# A nanobody against a PIN domain protein, side chain by side chain

A glutamate sits on a helix beside a patch of leucines and a phenylalanine, placing a negative charge next to an oily surface. This site belongs to our target, a PIN domain-containing protein from Pseudomonadota.

Target sequence: MSNNVILDASALLVLLKNEPGADMIEPLLGRIIMSSISVSEVAASLLNSDMTLQECQEAILPFISTIVPFNEEQAFLAAELEKQIKDYDLSLADKACLALAQQMKLPLYTANKNWEKLQLEMIKIKLLLQ

Starting nanobody: QVQLVESGGGLVQAGGSLRLSCAASGSIDSIRWAGWYRQAPGKERELVAAIYITGDYTYYADSVKGRFTISRDNAKNTVYLQMNSLKPEDTAVYYCAAYDSLVPTMYWGQGTQVTVSS

Backbone model:
């Protein structure tokens, strides 16, 4: 049984910025899987005038064990999820992360409190305490 | 501002060992991980090893697993890379790096040359 976990961008940013909730993620280092779309969001959040793209990659990648490309199966899973989640104003990136968690049957960690309300049978969502 | 100063590089025969040191000074309270990158001529800089500041997680590139060990001494604010069973392909400039969560930003040392002769 895999003990890997999925993080969305908000969860990894909590760790990277050492915000409340980071201590829940520290034991997960070495076991973190992320959607490539979530990684893009993290990188965008970290980019500033003094940091090149290469430097952002170098800062982020030590924390992530596996980056999974967004693929055809995930695209249709994300579309199917829309029926259950359209009232929660979730982005395509959020749906891609949920689809990955469903595809891999792994728990998903997030800092977005609104996700606590999601009642998705196939996806175990863990909320970081903030 | 954080300053990182590397030492310990040099010339060594294949099969030998070296220990790199990286001493950190300045405003280091928000450093979350430190580690080592290396860059050989004509190649991109690559992550070699990293240690999360709590000390519970370490990372190693596949090419160095079992041969290199990263460690730290909190009293000296120093991170070490023990390099054993060195190979000519380990020849590179080795850079100490640290991730600071406050800004956030990366800090880099000036680099230290490691040359492994066959």
């Amino acid at each position: 049984m895999s003990n890997n976990v999925i993080l969305d961008a908000s969860a990894l940013l909590v760790l990277l910025k050492n915000e409340p909730g980071a201590d829940m993620i520290e034991p997960l280092l070495g076991r973190i899987i992320m959607s490539s779309i979530s990684v893009s969001e993290v990188a965008a959040s970290l980019l500033n005038s003094d940091m090149t793209l290469q430097e952002c990659q170098e800062a982020i990648l030590p924390f992530i064990s596996t980056i999974v490309p967004f693929n055809e199966e995930q695209a249709f899973l994300a579309a199917e999820l829309e029926k259950q989640i359209k009232d929660y104003d979730l982005s395509l990136a959020d749906k891609a992360c949920l689809a990955l968690a469903q595809q891999m049957k792994l728990p998903l960690y997030t800092a977005n409190k609104n996700w606590e309300k999601l009642q998705l049978e196939m996806i175990k969502i863990k909320l970081l305490l903030q | 501002q954080v300053q990182l100063v590397e030492s310990g590089g040099g010339l060594v025969q294949a099969g030998g060992s070296l220990r790199l040191s990286c001493a950190a000074s300045g405003s280091i309270d928000s450093i979350r991980w430190a580690g080592w990158y290396r860059q050989a001529p004509g190649k991109e800089r690559e992550l070699v090893a990293a240690i999360y500041i709590t000390g519970d997680y370490t990372y190693y590139a596949d090419s160095v697993k079992g041969r290199f060990t990263i460690s730290r001494d909190n009293a000296k604010n120093t991170v070490y890379l023990q390099m054993n069973s060195l190979k000519p392909e380990d020849t590179a400039v080795y850079y100490c790096a640290a991730y600071d969560s406050l800004v956030p930003t990366m800090y880099w040392g000036q680099g230290t040359q490691v040359t492994v002769s066959s």

Every structure here is computed rather than measured, as is every verdict on binding. Numbering runs sequentially along each chain, without an antibody scheme.

The glutamate is target E26. In the starting design, our first running best, it meets binder R32 and Y52, from the CDR1 and CDR2 loops. CDR3 reaches target L16 and K17, while framework residues surround target E58.

## The glutamate and its hydrophobic neighbors

The first mutant modeled is Y52H+S101T, and it appears to impair binding severely. Binder Y52 hydrogen-bonds to target E26 and lies against L15, L29 and F63; histidine keeps only L29. Binder residue 101 trades target K17 for N18. The uncovered hydrophobic surface is a plausible cost, though neither substitution is tested alone.

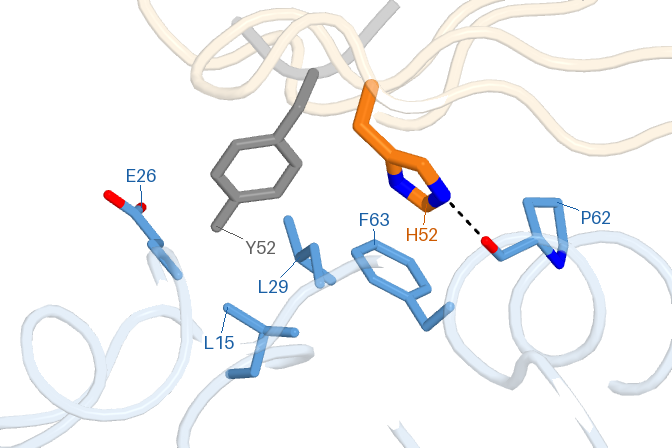
Y52H, with the old side chain gray, the new one orange, and target L15, E26, L29, P62 and F63 blue. These views use one predicted model apiece and draw its polar contacts as dashes; the text follows the consensus of the predictions, so the two can differ.

Next comes R32E+Y99K, predicted to be a far looser binder than the running best. No reliable pose emerges. Presumably, replacing the salt bridge to target E26 with a like charge is costly, and lysine may poorly replace binder Y99 against target L16 and A59.

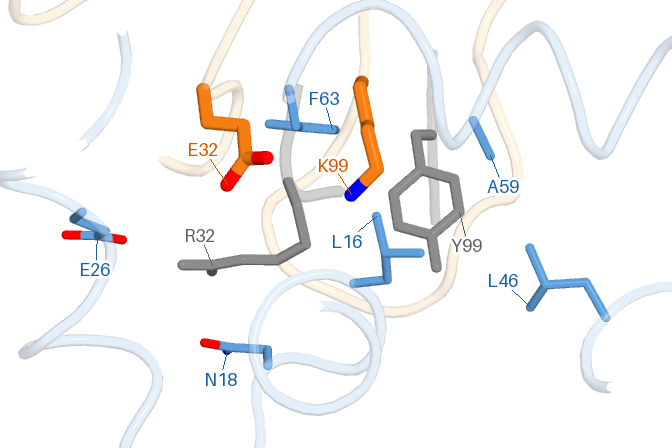
R32E+Y99K near target L16, N18, E26 and A59.

Once Y52V+S101G is made, the binder is expected to grip more loosely. Valine reaches only target F63, and glycine merely grazes target L16 and K17. New contacts elsewhere, including binder P104 against target S49 and M51, apparently do not compensate.

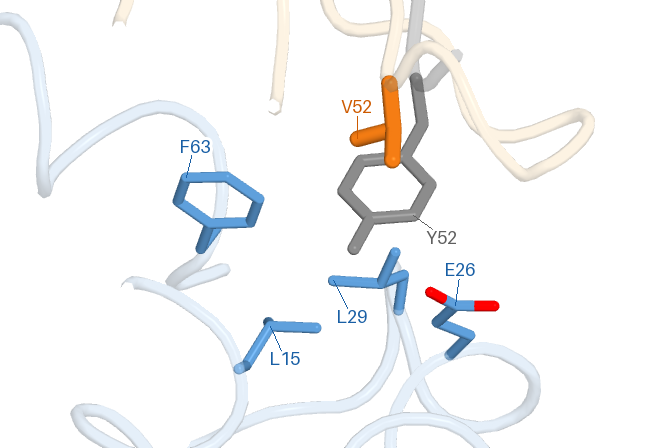
Y52V beside target L15, E26, L29 and F63.

For W33P+Y57H+S101Q, the computed call is far worse. The mutant cannot be placed with confidence, so its contacts are unknown. Proline removes the ring covering target A59, P62 and F63 and might distort CDR1, but the other substitutions could also contribute.

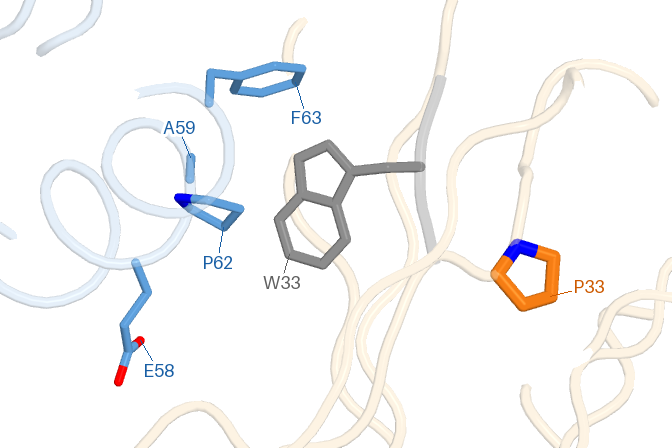
W33P, laid onto the earlier design's pose, near target A59, P62 and F63.

Introducing R32Y+Y52F+Y57N is predicted to raise binding. Binder Y32 replaces the salt bridge to target E26 with a hydrogen bond and adds contact with L15. Binder F52 lacks the hydroxyl that bonded to E26, but N57 leaves target L29 and G30 to supply a hydrogen bond there. Neutral donors seem able to satisfy this carboxylate. All three substitutions pass into the new running best.

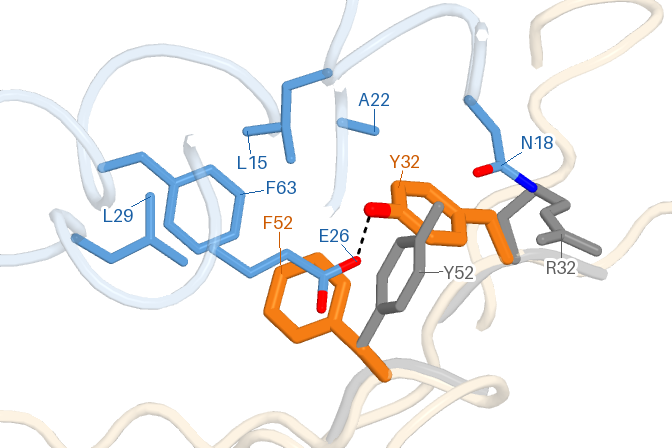
R32Y+Y52F near target L15, N18, E26 and L29, with the old binder laid onto the new pose.

## Target L16 and the polar contacts around E26

Modeled next is Y32N+Y99L+P104L, which appears to weaken binding greatly. Binder N32 loses target L15 and E26. Binder L99 still touches target L16 but cannot hydrogen-bond to its backbone, and L104 exchanges target S49 and M51 for L16 and K17. Each position surrenders a hydrogen bond, which may explain the drop.

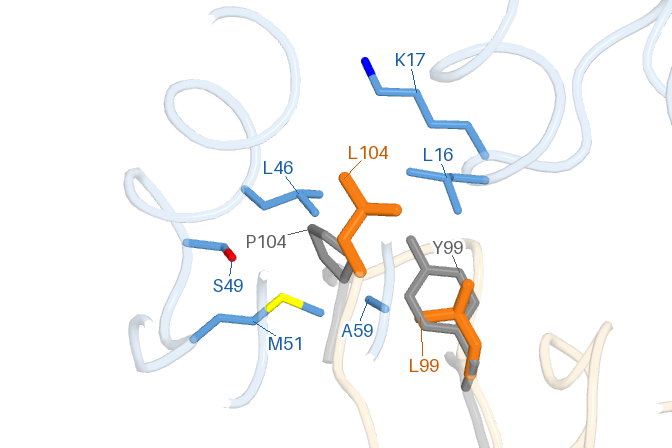
Y99L+P104L among target L16, K17, L46, S49 and M51.

Evaluating Y59S+Y99K gives a much looser predicted binder. Binder residue 59 gives up its hydrogen bond to the target P62 backbone and touches L29, while K99 leaves target L16 for F63. The pose shifts, and even the unchanged binder Y32 loses its bond to target E26.

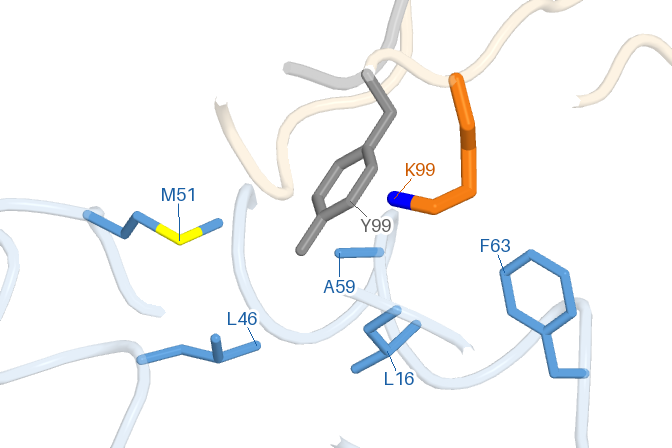
Y99K near target L16, A59 and F63.

With Y32N+N57Y made, the modeled grip is looser than that of the running best. Binder N32 bonds to the target L15 backbone, and Y57 returns to target L29. Neither now hydrogen-bonds to target E26, which probably leaves its charge less well accommodated.

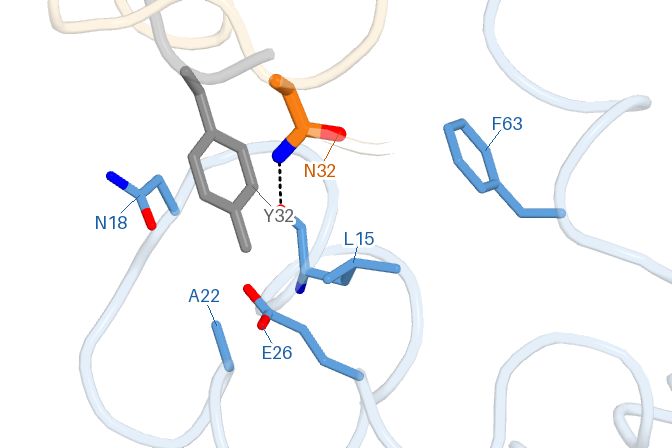
Y32N beside target L15, N18 and E26.

On Y59V+Y99H, the prediction is far worse. Valine meets target P27 and L29 but loses the bond to the P62 backbone. Histidine retains the bond to target L16, suggesting that this bond alone is not enough. With other contacts both gained and lost, the size of the drop is not clearly explained.

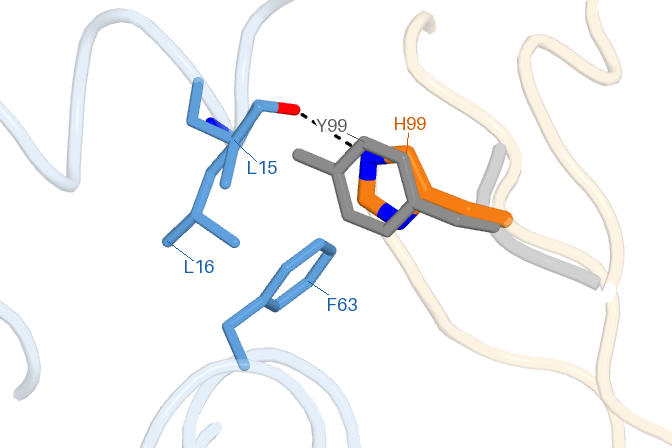
Y99H near target L15, L16 and F63, with the old binder laid onto the new pose.

Introducing Y32H+N57D+Y59S is expected to lower binding sharply. Binder H32 hydrogen-bonds to target N18, E26 and the L15 backbone, and S59 keeps the bond to target P62. However, binder D57 puts a negative charge beside target E26. That repulsion plausibly outweighs an attractive hydrogen-bond network.

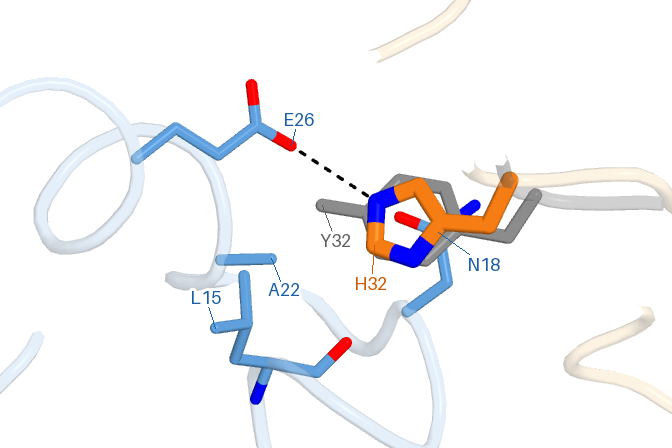
Y32H among target L15, N18, A22 and E26.

## The surface around target P62 and F63

Here the model tests Y59R+P104M, and it appears to enhance binding. Arginine lies along target P62 and bonds to the I64 backbone, while methionine meets target K17. The pose shifts: binder W33 gains a bond to the target A59 backbone, and binder N57 lets go of target E26. The benefit may come from this reseating as a whole. This mutant becomes the running best.

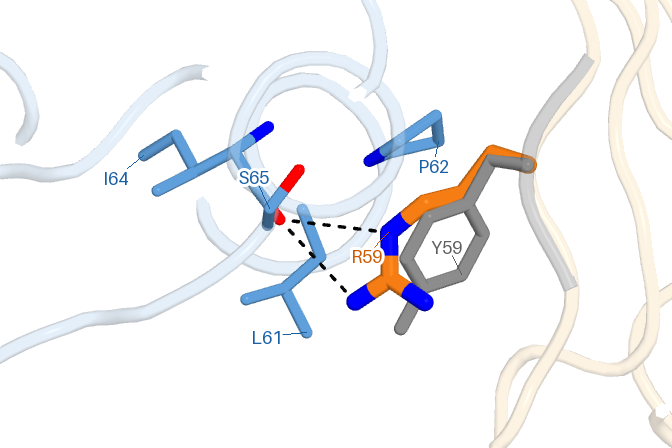
Y59R near target L61, P62, I64 and S65, with the old binder laid onto the new pose.

Now Y32N+R59K+Y99L is evaluated, and the computed binder is far looser. Lysine preserves the arginine's contacts, so suspicion falls on the lost tyrosines. Binder N32 finds target backbone partners but abandons E26, and binder L99 loses target L16 altogether.

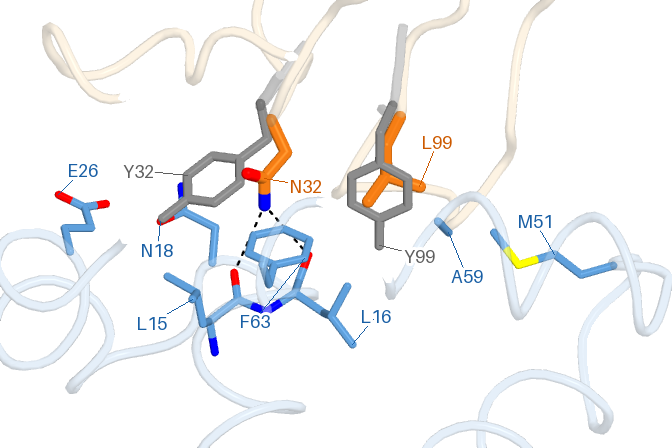
Y32N+Y99L near target L15, L16, E26 and F63.

Once W33L+R59Y is made, the binder is predicted to grip more tightly. Leucine keeps only target F63, and the restored tyrosine now rests on target L29 and G30. The pose moves again, bringing binder F52 against target L15 and E26, and binder N57 back to E26. A smaller residue at 33 may let CDR2 settle better. Both substitutions carry forward in the running best.

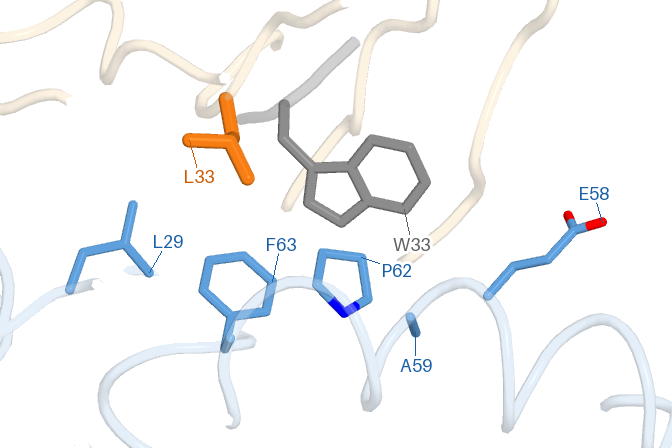
W33L beside target L29, A59, P62 and F63.

## Target L29 and the stretch from L16 to N18

For Y59H+S101Y, the modeled call is worse. Histidine keeps target L29 and G30 and adds a backbone hydrogen bond, while tyrosine spans target K17 and N18. The contacts do not explain this result: a busier interface need not be a better one.

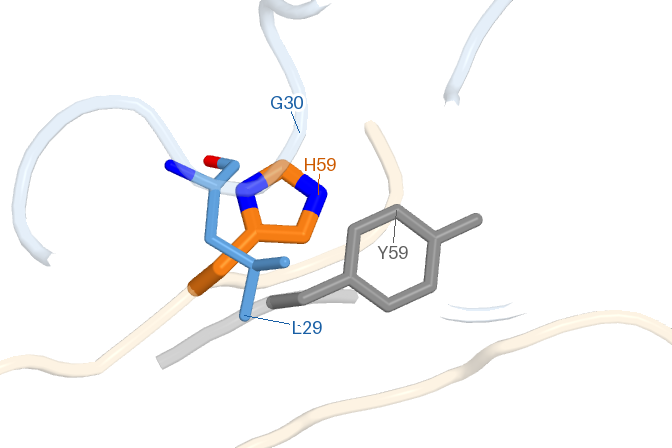
Y59H beside target L29 and G30.

Introducing N57Y+Y99F lowers predicted binding. Both positions keep their neighbors, but phenylalanine lacks the hydroxyl that bonds to the target L16 backbone. This suggests that the hydroxyl matters, although extra bulk at binder position 57 could share the blame.

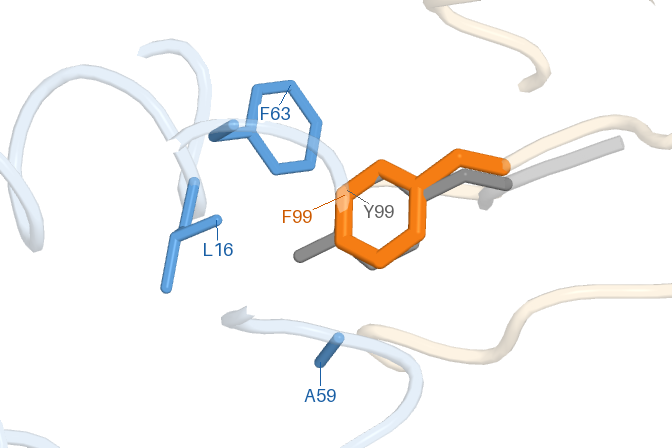
Y99F against target L16, A59 and F63.

The mutant modeled now is Y32H+Y99H, and it appears to impair binding badly. Binder H32 retains only target N18, losing L15 and E26. Binder H99 loses target A59 and the bond to L16. In this pose, histidine seems too short to do either tyrosine's job.

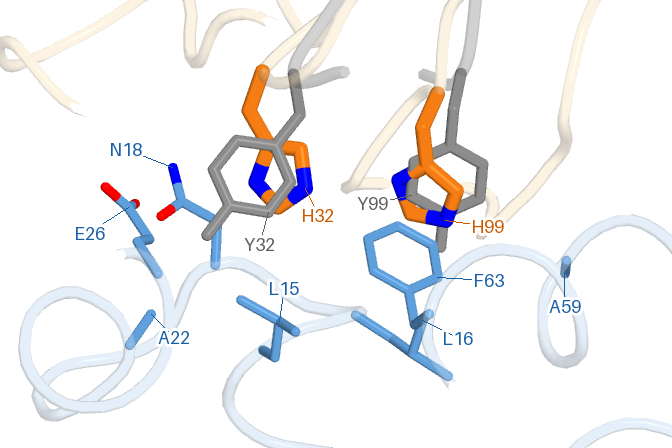
Y32H+Y99H near target L15, L16, N18, E26 and F63.

Under evaluation next is T54K+S101G, a looser binder than the running best by prediction. Binder T54 only brushes target E26, and lysine, despite its complementary charge, finds no lasting partner. Glycine gives up most of the contact with target K17 and may make CDR3 more flexible.

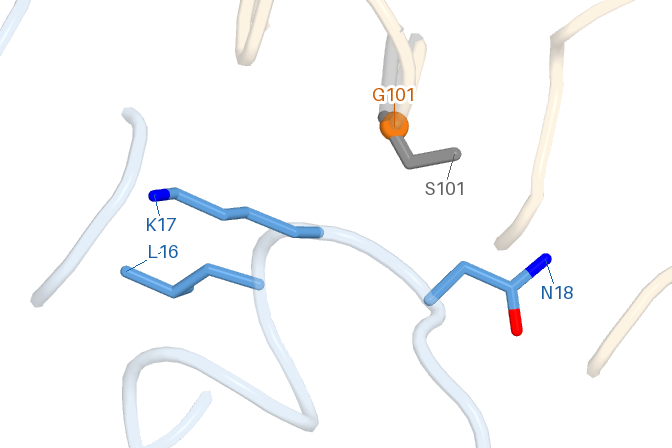
S101G beside target L16, K17 and N18.

With Y59K+Y99E in place, the expected grip is far looser. There is no trustworthy pose to inspect. Both rings give way to charged side chains, which probably suit the largely nonpolar surfaces at target L29, L16 and F63 poorly.

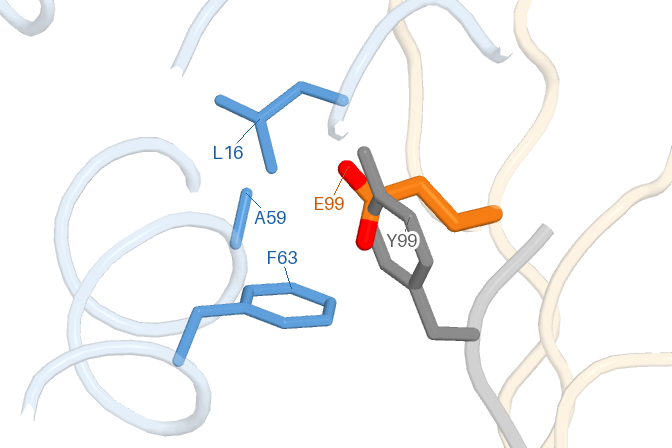
Y99E near target L16, A59 and F63.

## The whole interface

The best design overall is the one reached with W33L+R59Y. It differs from the start by R32Y+W33L+Y52F+Y57N+P104M and is predicted to bind far better, with a confidently modeled interface.

Final sequence: QVQLVESGGGLVQAGGSLRLSCAASGSIDSIYLAGWYRQAPGKERELVAAIFITGDNTYYADSVKGRFTISRDNAKNTVYLQMNSLKPEDTAVYYCAAYDSLVMTMYWGQGTQVTVSS

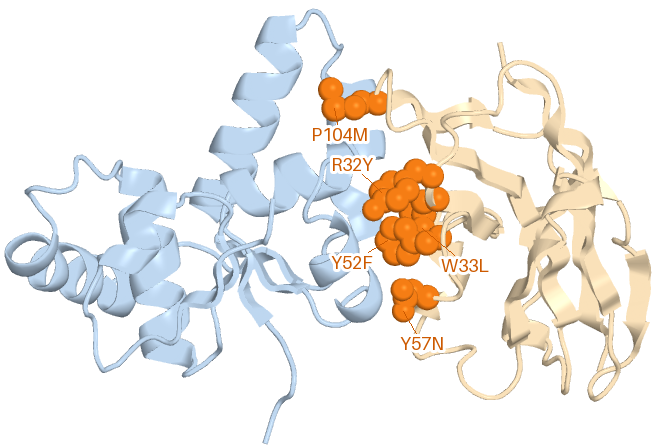
The final complex, with the target pale blue, the binder pale orange, and side chains that differ from the start as orange spheres.

The predictions favor binder side chains that cover hydrophobic surface while reaching a polar partner. Y32 lies on target L15 and bonds to E26; Y99 covers target L16, A59 and F63 and bonds to the L16 backbone. Every mutant replacing either tyrosine fares worse, although substitutions always come in groups, so individual preferences remain inferences.

Around these anchors, the favored binder has a six-membered aromatic ring at 52 over target L15, L29 and F63, a small neutral amide at 57 beside target E26, and leucine at 33 paired with tyrosine at 59. Binder S101 meets target K17, the flexible M104 reaches target K17, L46 and M51, and binder M106 and W108 hold target E58.

The predictions disfavor negative charge near target E26, charged residues at binder position 99, smaller replacements for the rings at 32, 52 and 99, and, more tentatively, proline at 33 or glycine at 101.